Scientist: The target is an XRE family transcriptional regulator from Cyanophyceae, possibly just one domain of it.

Target sequence: MPARTEGIADRLRGLRQRLGLSQQQLATQLGVSFRSVNRWENGHAVPLPLALKQIEKLQQELELETQSVLLQAQSSGSENA

Starting minibinder: GDDEEDDLQALILRFIILIAASKAVEKKFKKGQIDPNTYRNAMSNISRKIRSDYSIFIKKNAKKKGDDDDDDDDDEDKAAKALLKMLKKWLSLQ

This is the structural model for those sequences.
């Protein structure tokens, strides 16, 4: 269920924390300023569509990788049992 | 041409994702959602991927630094150094 604008700040902060990045490190990965990331996470601005697409891509890649390693690990364990 | 800078950025992002995946797996294990063997296998797989890409990253990063005299002007160079610190710490804990 997608959330509205007020949810984007919480989602970005949660994603950044799961990625283990500072706001400056995330800004570098997105090609934006530290100030932009800081303002997005504090609800003082909303990411433009290009930046939002990059954020969503990061989230999707994290979810895909997490699911992939778990499925492989669970499949290997079940097979041995 | 040769987009070595783009390749380095892709590797940096890959490390970020892999480390984040390890934290997500650890969280599920602490919640009792996966068993210890699954946890160990998943962390071993992530560690292997990170170690494999680490050698490639170091070679590409060394070529960039060896050809560039600029002091630390770029946010990308600062991010790469911070990532290397994170990676070394993460690998030492595994």
């Amino acid at each position: 269920m997608p959330a509205r604008t007020e949810g984007i700040a919480d989602r970005l902060r949660g994603l950044r924390q799961r990625l283990g990045l500072s706001q400056q490190q995330l800004a570098t990965q997105l090609g934006v300023s530290f100030r932009s990331v800081n303002r997005w996470e504090n609800g003082h601005a909303v990411p433009l569509p290009l930046a939002l697409k990059q954020i969503e891509k990061l989230q999707q890649e994290l979810e895909l990788e997490t699911q992939s390693v778990l499925l492989q690990a669970q499949s290997s364990g079940s097979e041995n049992a | 041409g040769d987009d070595e800078e783009d390749d380095l950025q892709a590797l940096i992002l890959r490390f970020i994702i892999l480390i984040a995946a390890s934290k997500a797996v650890e969280k599920k294990f602490k919640k009792g959602q996966i068993d210890p063997n699954t946890y160990r296998n998943a962390m071993s797989n992530i560690s292997r991927k990170i170690r494999s890409d680490y050698s490639i990253f170091i070679k590409k990063n060394a070529k960039k630094k060896g050809d560039d005299d600029d002091d630390d002007d770029d946010d990308e160079d600062k991010a790469a150094k911070a990532l290397l610190k994170m990676l070394k710490k993460w690998l030492s804990l595994q």

Colleague: All structures and binding effects here are presumably reasonable guesses from a structure predictor, and none is a measurement.

Scientist: The first candidate is p.Val25Ile + p.Ala79Gly + p.Ala82Thr. Binder Val25, in helix 1, rests on target Leu70. In helix 3, Ala79 meets target Thr28 and Ala82 grazes Gln25. How does it do?

Colleague: It ranks level with the parent, the starting design, which stays. Ile25 adds target Thr66 and Val69, Gly79 loses its contact, and Thr82 still only grazes. A gain may be offsetting a loss.

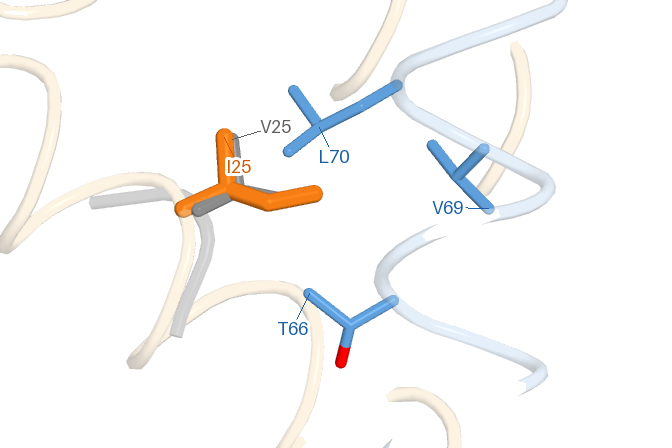
The p.Val25Ile edit beside target Thr66, Val69 and Leu70, with the old side chain gray, the new one orange and target residues blue. Throughout, dashed lines are the polar contacts of just the one model drawn; the text goes by what most predictions agree on, which may be fewer bonds.

Scientist: What about p.Leu18Val + p.Ala20Lys? Both are in helix 1, with Leu18 against target Glu65 and Ala20 against target Leu19 and Leu62.

Colleague: It ranks far worse, and the prediction finds no reliable placement. A long, charged lysine probably fits badly where a methyl group met the leucines, though the shorter valine may contribute.

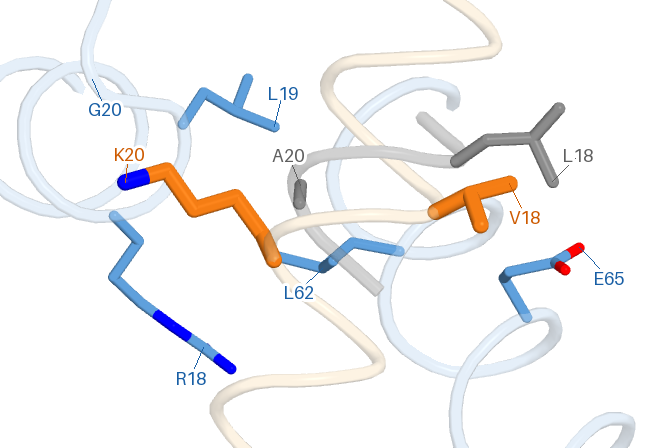
The p.Ala20Lys and p.Leu18Val edits with target Leu19, Leu62 and Glu65.

Scientist: Next is p.Thr38Val + p.Glu76Ala + p.Ala82Leu. Thr38, in helix 2, lies on target Ala73 and Gln74, while Glu76 and Ala82 brush target Thr28 and Gln25.

Colleague: The ranking is essentially unchanged, so the parent stays. Val38 keeps the same partners, suggesting the hydroxyl is dispensable. Ala76 loses touch, and Leu82 settles on target Gln25 without evident benefit.

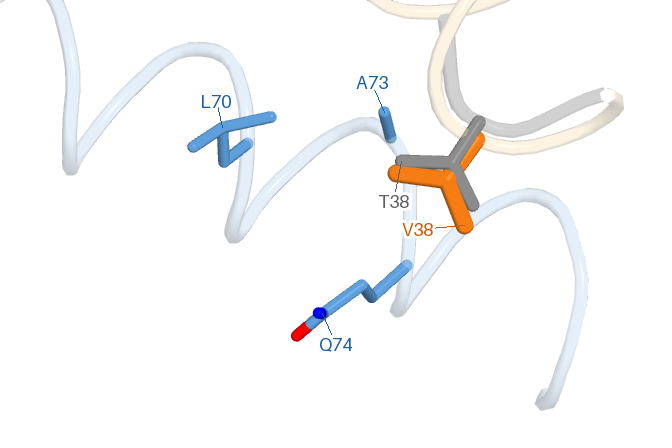
The p.Thr38Val edit near target Leu70, Ala73 and Gln74.

Scientist: And p.Gln9Asn + p.Ile17Ala + p.Ala21Asn, all in helix 1? Gln9 skims target Gln29, Ile17 covers Glu61, Leu62 and Glu65, and Ala21 meets Glu65 and Thr66.

Colleague: That is predicted to weaken binding greatly, leaving no trustworthy pose. Alanine removes much of a central hydrophobic side chain, and Asn21 puts a polar group in close quarters. Either could be responsible.

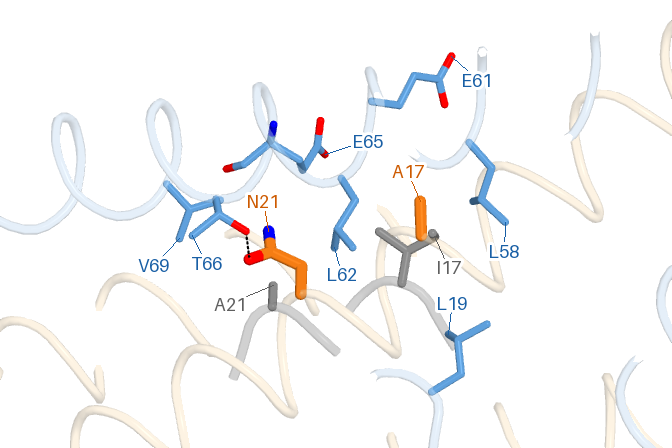
The p.Ile17Ala and p.Ala21Asn edits with target Glu61, Leu62, Glu65 and Thr66.

Scientist: Take p.Ala20Asn + p.Asn41Asp + p.Asp75Glu. Ala20 faces the target leucines, Asn41 in helix 2 touches target Ala73, and Asp75 in helix 3 touches target Thr28.

Colleague: It comes out far behind in the prediction. Asn20 and Asp41 keep their neighbors, while Glu75 loses contact. Pressing an amide and a charge against nonpolar side chains probably costs them water without supplying hydrogen bonds.

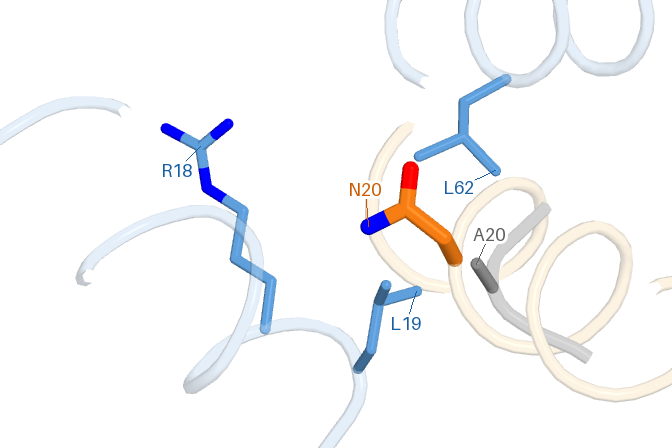
The p.Ala20Asn edit beside target Arg18, Leu19 and Leu62.

Scientist: How about p.Ala24Lys + p.Ala79Gly? Ala24, in helix 1, is just within reach of target Thr66, and Ala79 meets target Thr28.

Colleague: It ranks lower, although Lys24 lies on target Leu62 and Thr66 and forms a salt bridge with Glu63. Gly79 loses contact again, but it was tolerated earlier, so I suspect the lysine. Its bridge may not repay partly burying a charge.

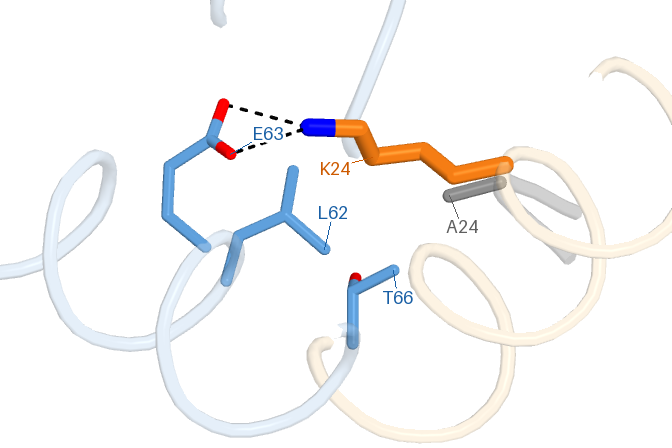
The p.Ala24Lys edit with target Leu62, Glu63 and Thr66.

Scientist: Then p.Ala20Thr + p.Asp75Ser + p.Lys78Arg. Ala20 touches target Leu19 and Leu62, Asp75 touches Thr28, and Lys78 in helix 3 has no regular partner.

Colleague: This is predicted to diminish binding. Thr20 keeps the leucines and adds target Arg18, while neither Ser75 nor Arg78 holds a contact. As with lysine and asparagine, something larger and more polar than alanine seems unwelcome at binder position 20.

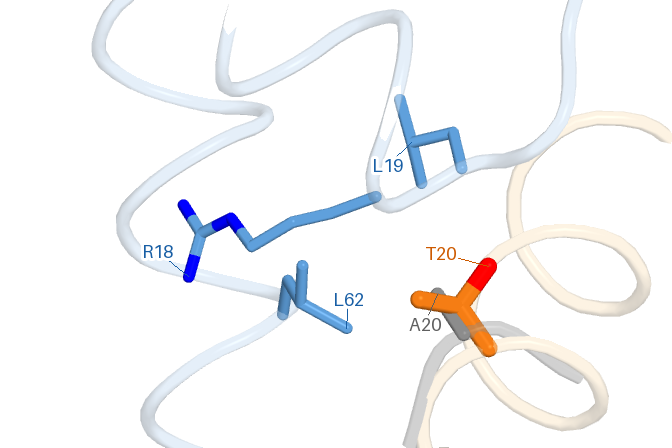
The p.Ala20Thr edit next to target Arg18, Leu19 and Leu62.

Scientist: What of p.Ile12Thr + p.Ala24Thr + p.Lys49Leu? Ile12 in helix 1 grazes target Gln29, Ala24 grazes Thr66, and Lys49 in helix 2 forms a salt bridge with Glu65.

Colleague: It ranks about the same and isn't kept. Thr12 remains marginal, Thr24 rests on target Thr66, and Leu49 hardly reaches Glu65. Binder Arg14 takes over the salt bridge, which may cushion the loss.

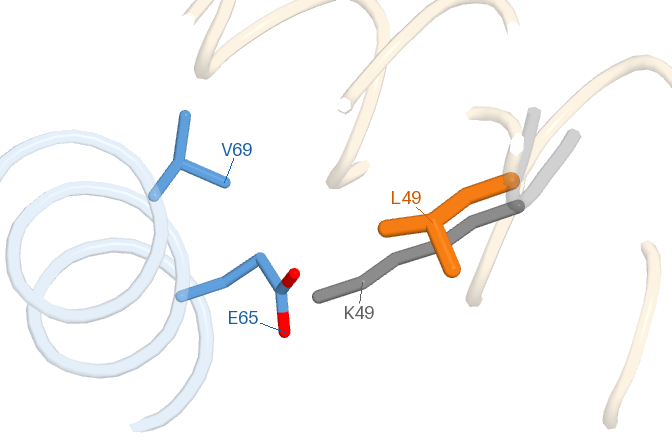
The p.Lys49Leu edit near target Glu65 and Val69.

Scientist: Consider p.Ile17Phe + p.Leu18Ile + p.Lys28Leu, in helix 1. Ile17 covers target Glu61, Leu62 and Glu65, Leu18 touches Glu65, and Lys28 lies along Leu70.

Colleague: It ranks much lower. Phe17 additionally reaches target Leu19 and Leu58, but binder Leu13 loses Leu58, and Ile18 and Leu28 only skim their partners. The ring may be wedging its neighbors away.

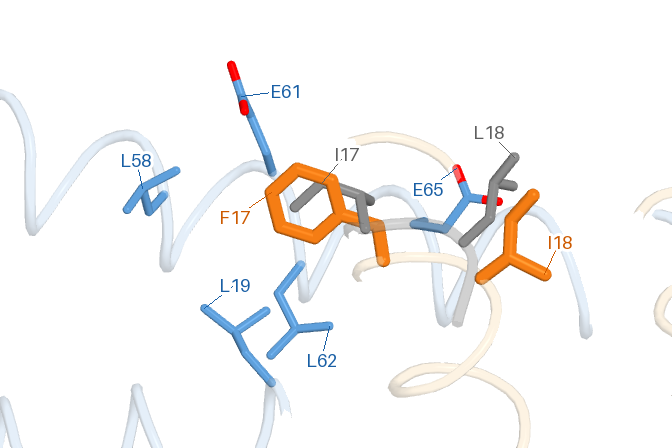
The p.Ile17Phe and p.Leu18Ile edits with target Leu19, Leu58, Leu62 and Glu65.

Scientist: And p.Ile12Ala + p.Lys49Arg + p.Glu76Ala? Ile12 and Glu76 brush target Gln29 and Thr28, and Lys49 pairs with Glu65.

Colleague: It comes out even in the prediction, so the parent stands. Arg49 preserves the bridge, as expected of another positive side chain. Ala12 stays marginal and Ala76 has no partner, so trimming them probably costs little.

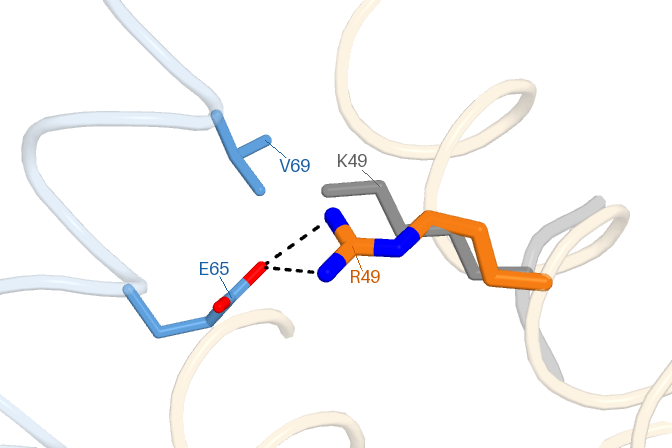
The p.Lys49Arg edit near target Glu65 and Val69.

Scientist: Now p.Ile16Glu + p.Lys23Arg + p.Ala79Asn. In helix 1, Ile16 lies on target Leu19, Leu21 and Gln29, and Lys23 skims Arg18 and Gly20. Ala79 meets target Thr28.

Colleague: It ranks worse. Glu16 hydrogen-bonds to target Gln29 but loses Leu19, whose backbone Arg23 now bonds to. Asn79 loses contact. Binder Ile17 shifts from target Leu62 to Leu58, and binder Leu13 gains Gln29. The new bonds apparently can't replace the hydrophobic fit.

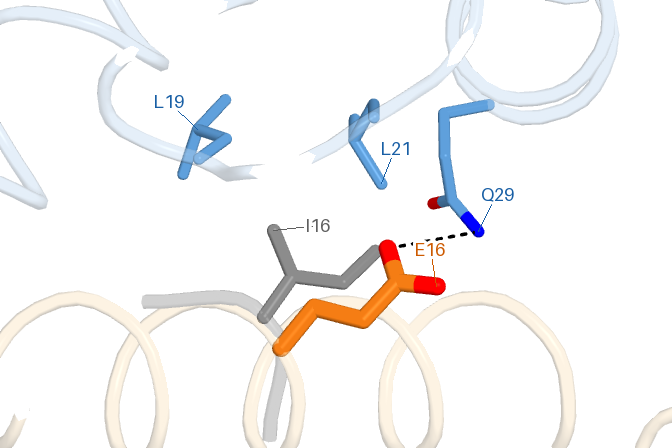
The p.Ile16Glu edit with target Leu19, Leu21 and Gln29.

Scientist: What about p.Ile12Val + p.Glu76Asp, where the old residues lightly touch target Gln29 and Thr28?

Colleague: Predicted binding hardly moves, and the parent stays. Val12 still brushes target Gln29 and Asp76 loses touch. Both positions look peripheral.

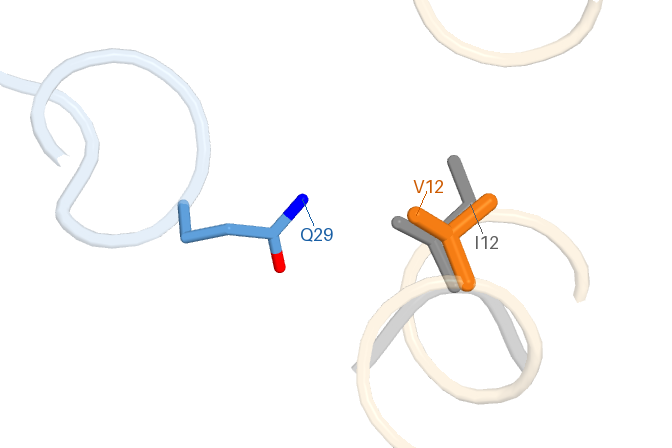
The p.Ile12Val edit beside target Gln29.

Scientist: Next, p.Ile12Thr + p.Ile17Lys + p.Val25Trp. Ile12 grazes target Gln29, Ile17 covers Leu62 and the neighboring glutamates, and Val25 rests on Leu70.

Colleague: It falls far behind in the prediction, with no dependable pose. Thr12 was tolerated before. Despite the glutamates, Lys17 would probably bury its charge against target Leu62, and Trp25 may be too bulky.

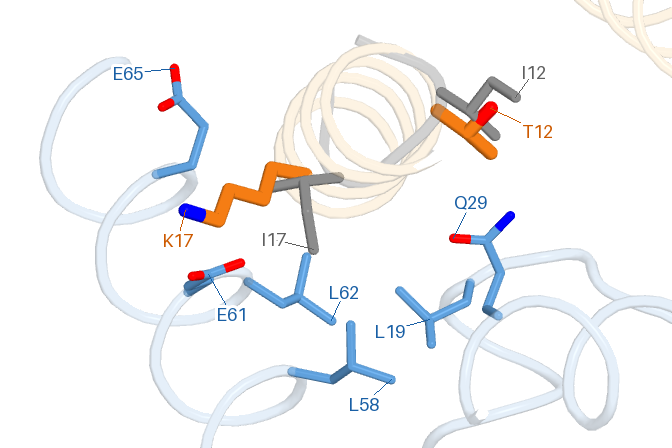
The p.Ile17Lys and p.Ile12Thr edits, overlaid on the parent's pose, with target Gln29, Glu61, Leu62 and Glu65.

Scientist: And p.Leu13Tyr + p.Asp75Pro? Leu13, in helix 1, contacts target Leu58, and Asp75 contacts target Thr28.

Colleague: It ranks alongside the parent without replacing it. Tyr13 keeps target Leu58 and hydrogen-bonds to Glu61, so there seems to be room for a ring. Pro75 loses Thr28, a contact that may matter little.

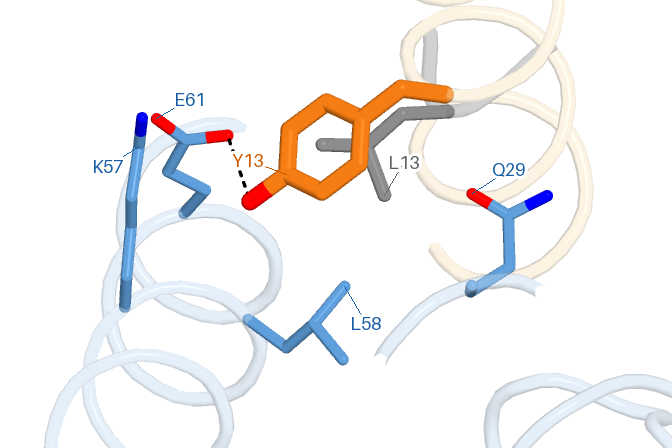
The p.Leu13Tyr edit with target Leu58 and Glu61.

Scientist: Take p.Ile17Gln + p.Ala42Asp. Ile17 sits over target Glu61, Leu62 and Glu65, and Ala42, in helix 2, touches target Val69.

Colleague: It is predicted to diminish binding sharply, and no convincing placement emerges. Both edits turn a nonpolar contact polar, which probably suits neither target Leu62 nor Val69.

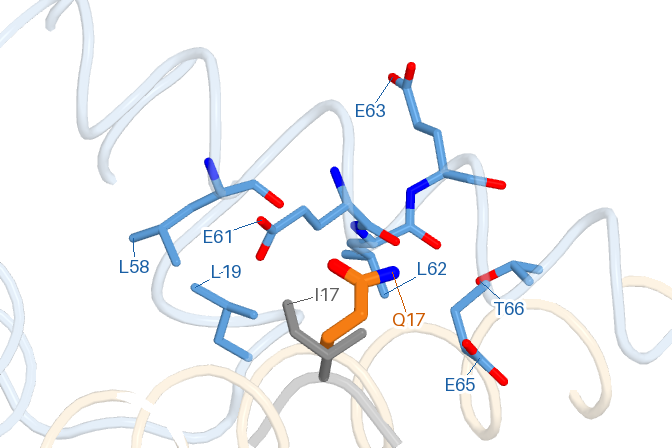
The p.Ile17Gln edit, overlaid on the parent's pose, with target Glu61, Leu62 and Glu65.

Scientist: How about p.Asn45Ile + p.Lys49Arg + p.Met86Asn? Asn45 in helix 2 brushes target Gln72, Lys49 pairs with Glu65, and Met86 in helix 3 brushes Gly20.

Colleague: It ranks better and becomes the parent. Ile45 lies across target Val69, Gln72 and Ala73. Arg49 keeps the bridge and hydrogen-bonds to target Ser68 and Gln72, while Asn86 has no partner. Arg49 brought no gain in its earlier company, so the added hydrophobic cover may be the difference, alone or together with those bonds.

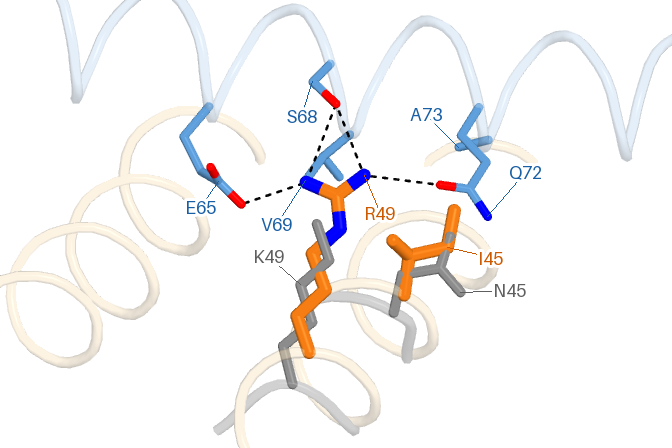
The p.Lys49Arg and p.Asn45Ile edits with target Glu65, Ser68, Val69, Gln72 and Ala73.

Scientist: On that parent, what about p.Leu18Trp + p.Ala21Leu + p.Ile45Leu? Leu18 touches target Glu65, Ala21 touches Thr66, and Ile45 spans Val69, Gln72 and Ala73.

Colleague: It ranks far lower, without a reliable pose. Enlarging binder positions 18 and 21 together may hold helix 1 off the target, though the altered branching at 45 could also count.

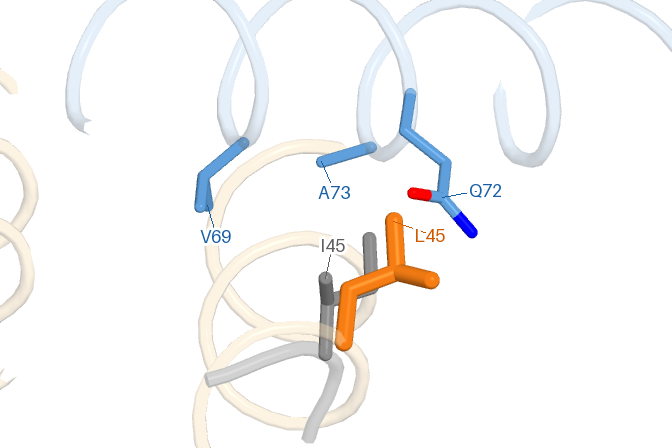
The p.Ile45Leu edit, overlaid on the parent's pose, with target Val69, Gln72 and Ala73.

Scientist: And p.Ala79Leu + p.Asn86Arg? In this parent, neither helix 3 residue has a lasting target contact.

Colleague: It is predicted to strengthen binding and becomes the new parent. Leu79 lies on target Gln25 and Thr28. Arg86 rests on target Gly20 and hydrogen-bonds to the backbone of Leu19 and Gly20. Binder Leu13 also takes over target Gln29 from Ile16. The longer side chains probably anchor helix 3, but their shares can't be separated.

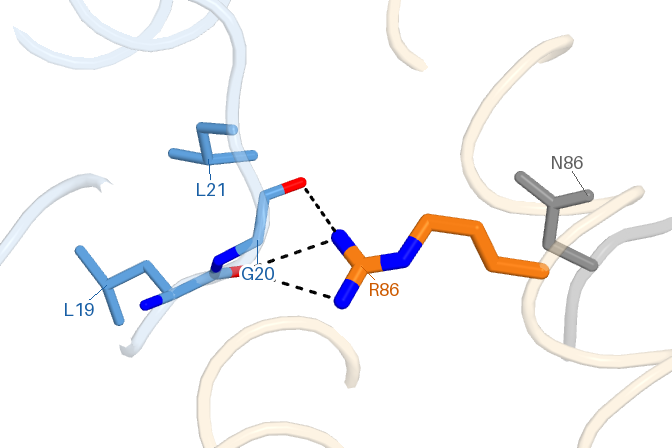
The p.Asn86Arg edit beside target Leu19, Gly20 and Leu21.

Scientist: Then p.Ala21Val + p.Ala24Ile + p.Ile46Val. Ala21 touches target Thr66, Ala24 grazes it, and Ile46 in helix 2 rests on target Val69.

Colleague: It ranks about equal, so the parent stays. Val21 reaches target Glu65, Thr66 and Val69, Ile24 meets Arg18 and Leu62, and Val46 keeps Val69. However, binder Ala20 loses target Leu62 and binder Ile34 loses Leu70, so gains and losses may cancel.

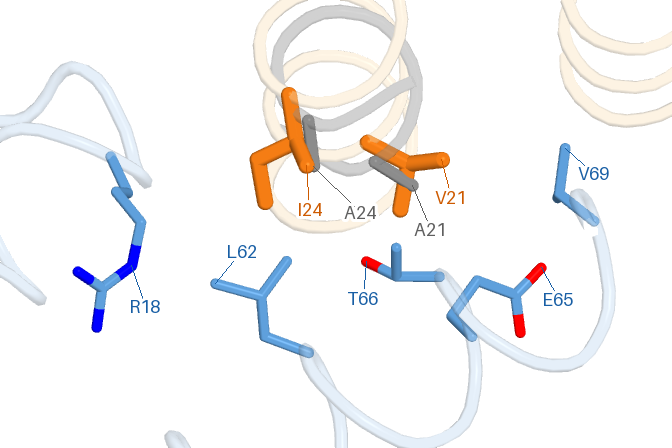
The p.Ala21Val and p.Ala24Ile edits with target Arg18, Leu62, Glu65, Thr66 and Val69.

Scientist: Which design is best overall?

Colleague: The one carrying p.Asn45Ile + p.Lys49Arg + p.Ala79Leu + p.Met86Arg. It ranks higher than the start, and its interface is predicted with confidence.

Final sequence: GDDEEDDLQALILRFIILIAASKAVEKKFKKGQIDPNTYRNAMSIISRRIRSDYSIFIKKNAKKKGDDDDDDDDDEDKLAKALLKRLKKWLSLQ

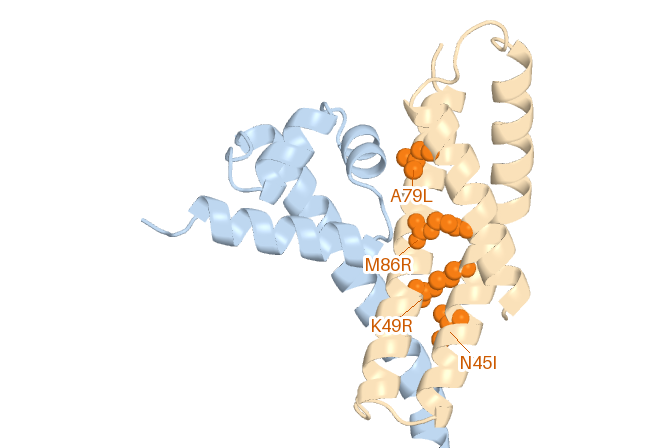
The whole final complex, with the target pale blue, the binder pale orange and side chains that differ from the start as orange spheres.

Scientist: So what does this target want from a binder?

Colleague: The predictions favor a closely fitted, nonpolar helix 1 against target Leu19, Leu21, Leu58, Leu62 and Leu70. That means isoleucine at binder positions 16 and 17, alanine at 20, leucine at 18, alanine or valine at 21, and valine or isoleucine at 25.

Around that core, they favor Ile45 over target Val69, Arg49 reaching target Glu65, Ser68 and Gln72, Leu79 on target Gln25 and Thr28, and Arg86 bonding to the backbone of target Leu19 and Gly20. Binder positions 12, 76 and 82 appear forgiving.

They disfavor polar or charged side chains at binder positions 16, 17 and 20, lysine at 24, and big rings at 17, 18 and 25, even where extra contacts appear. Since the edits came in groups, each single-position preference remains an inference.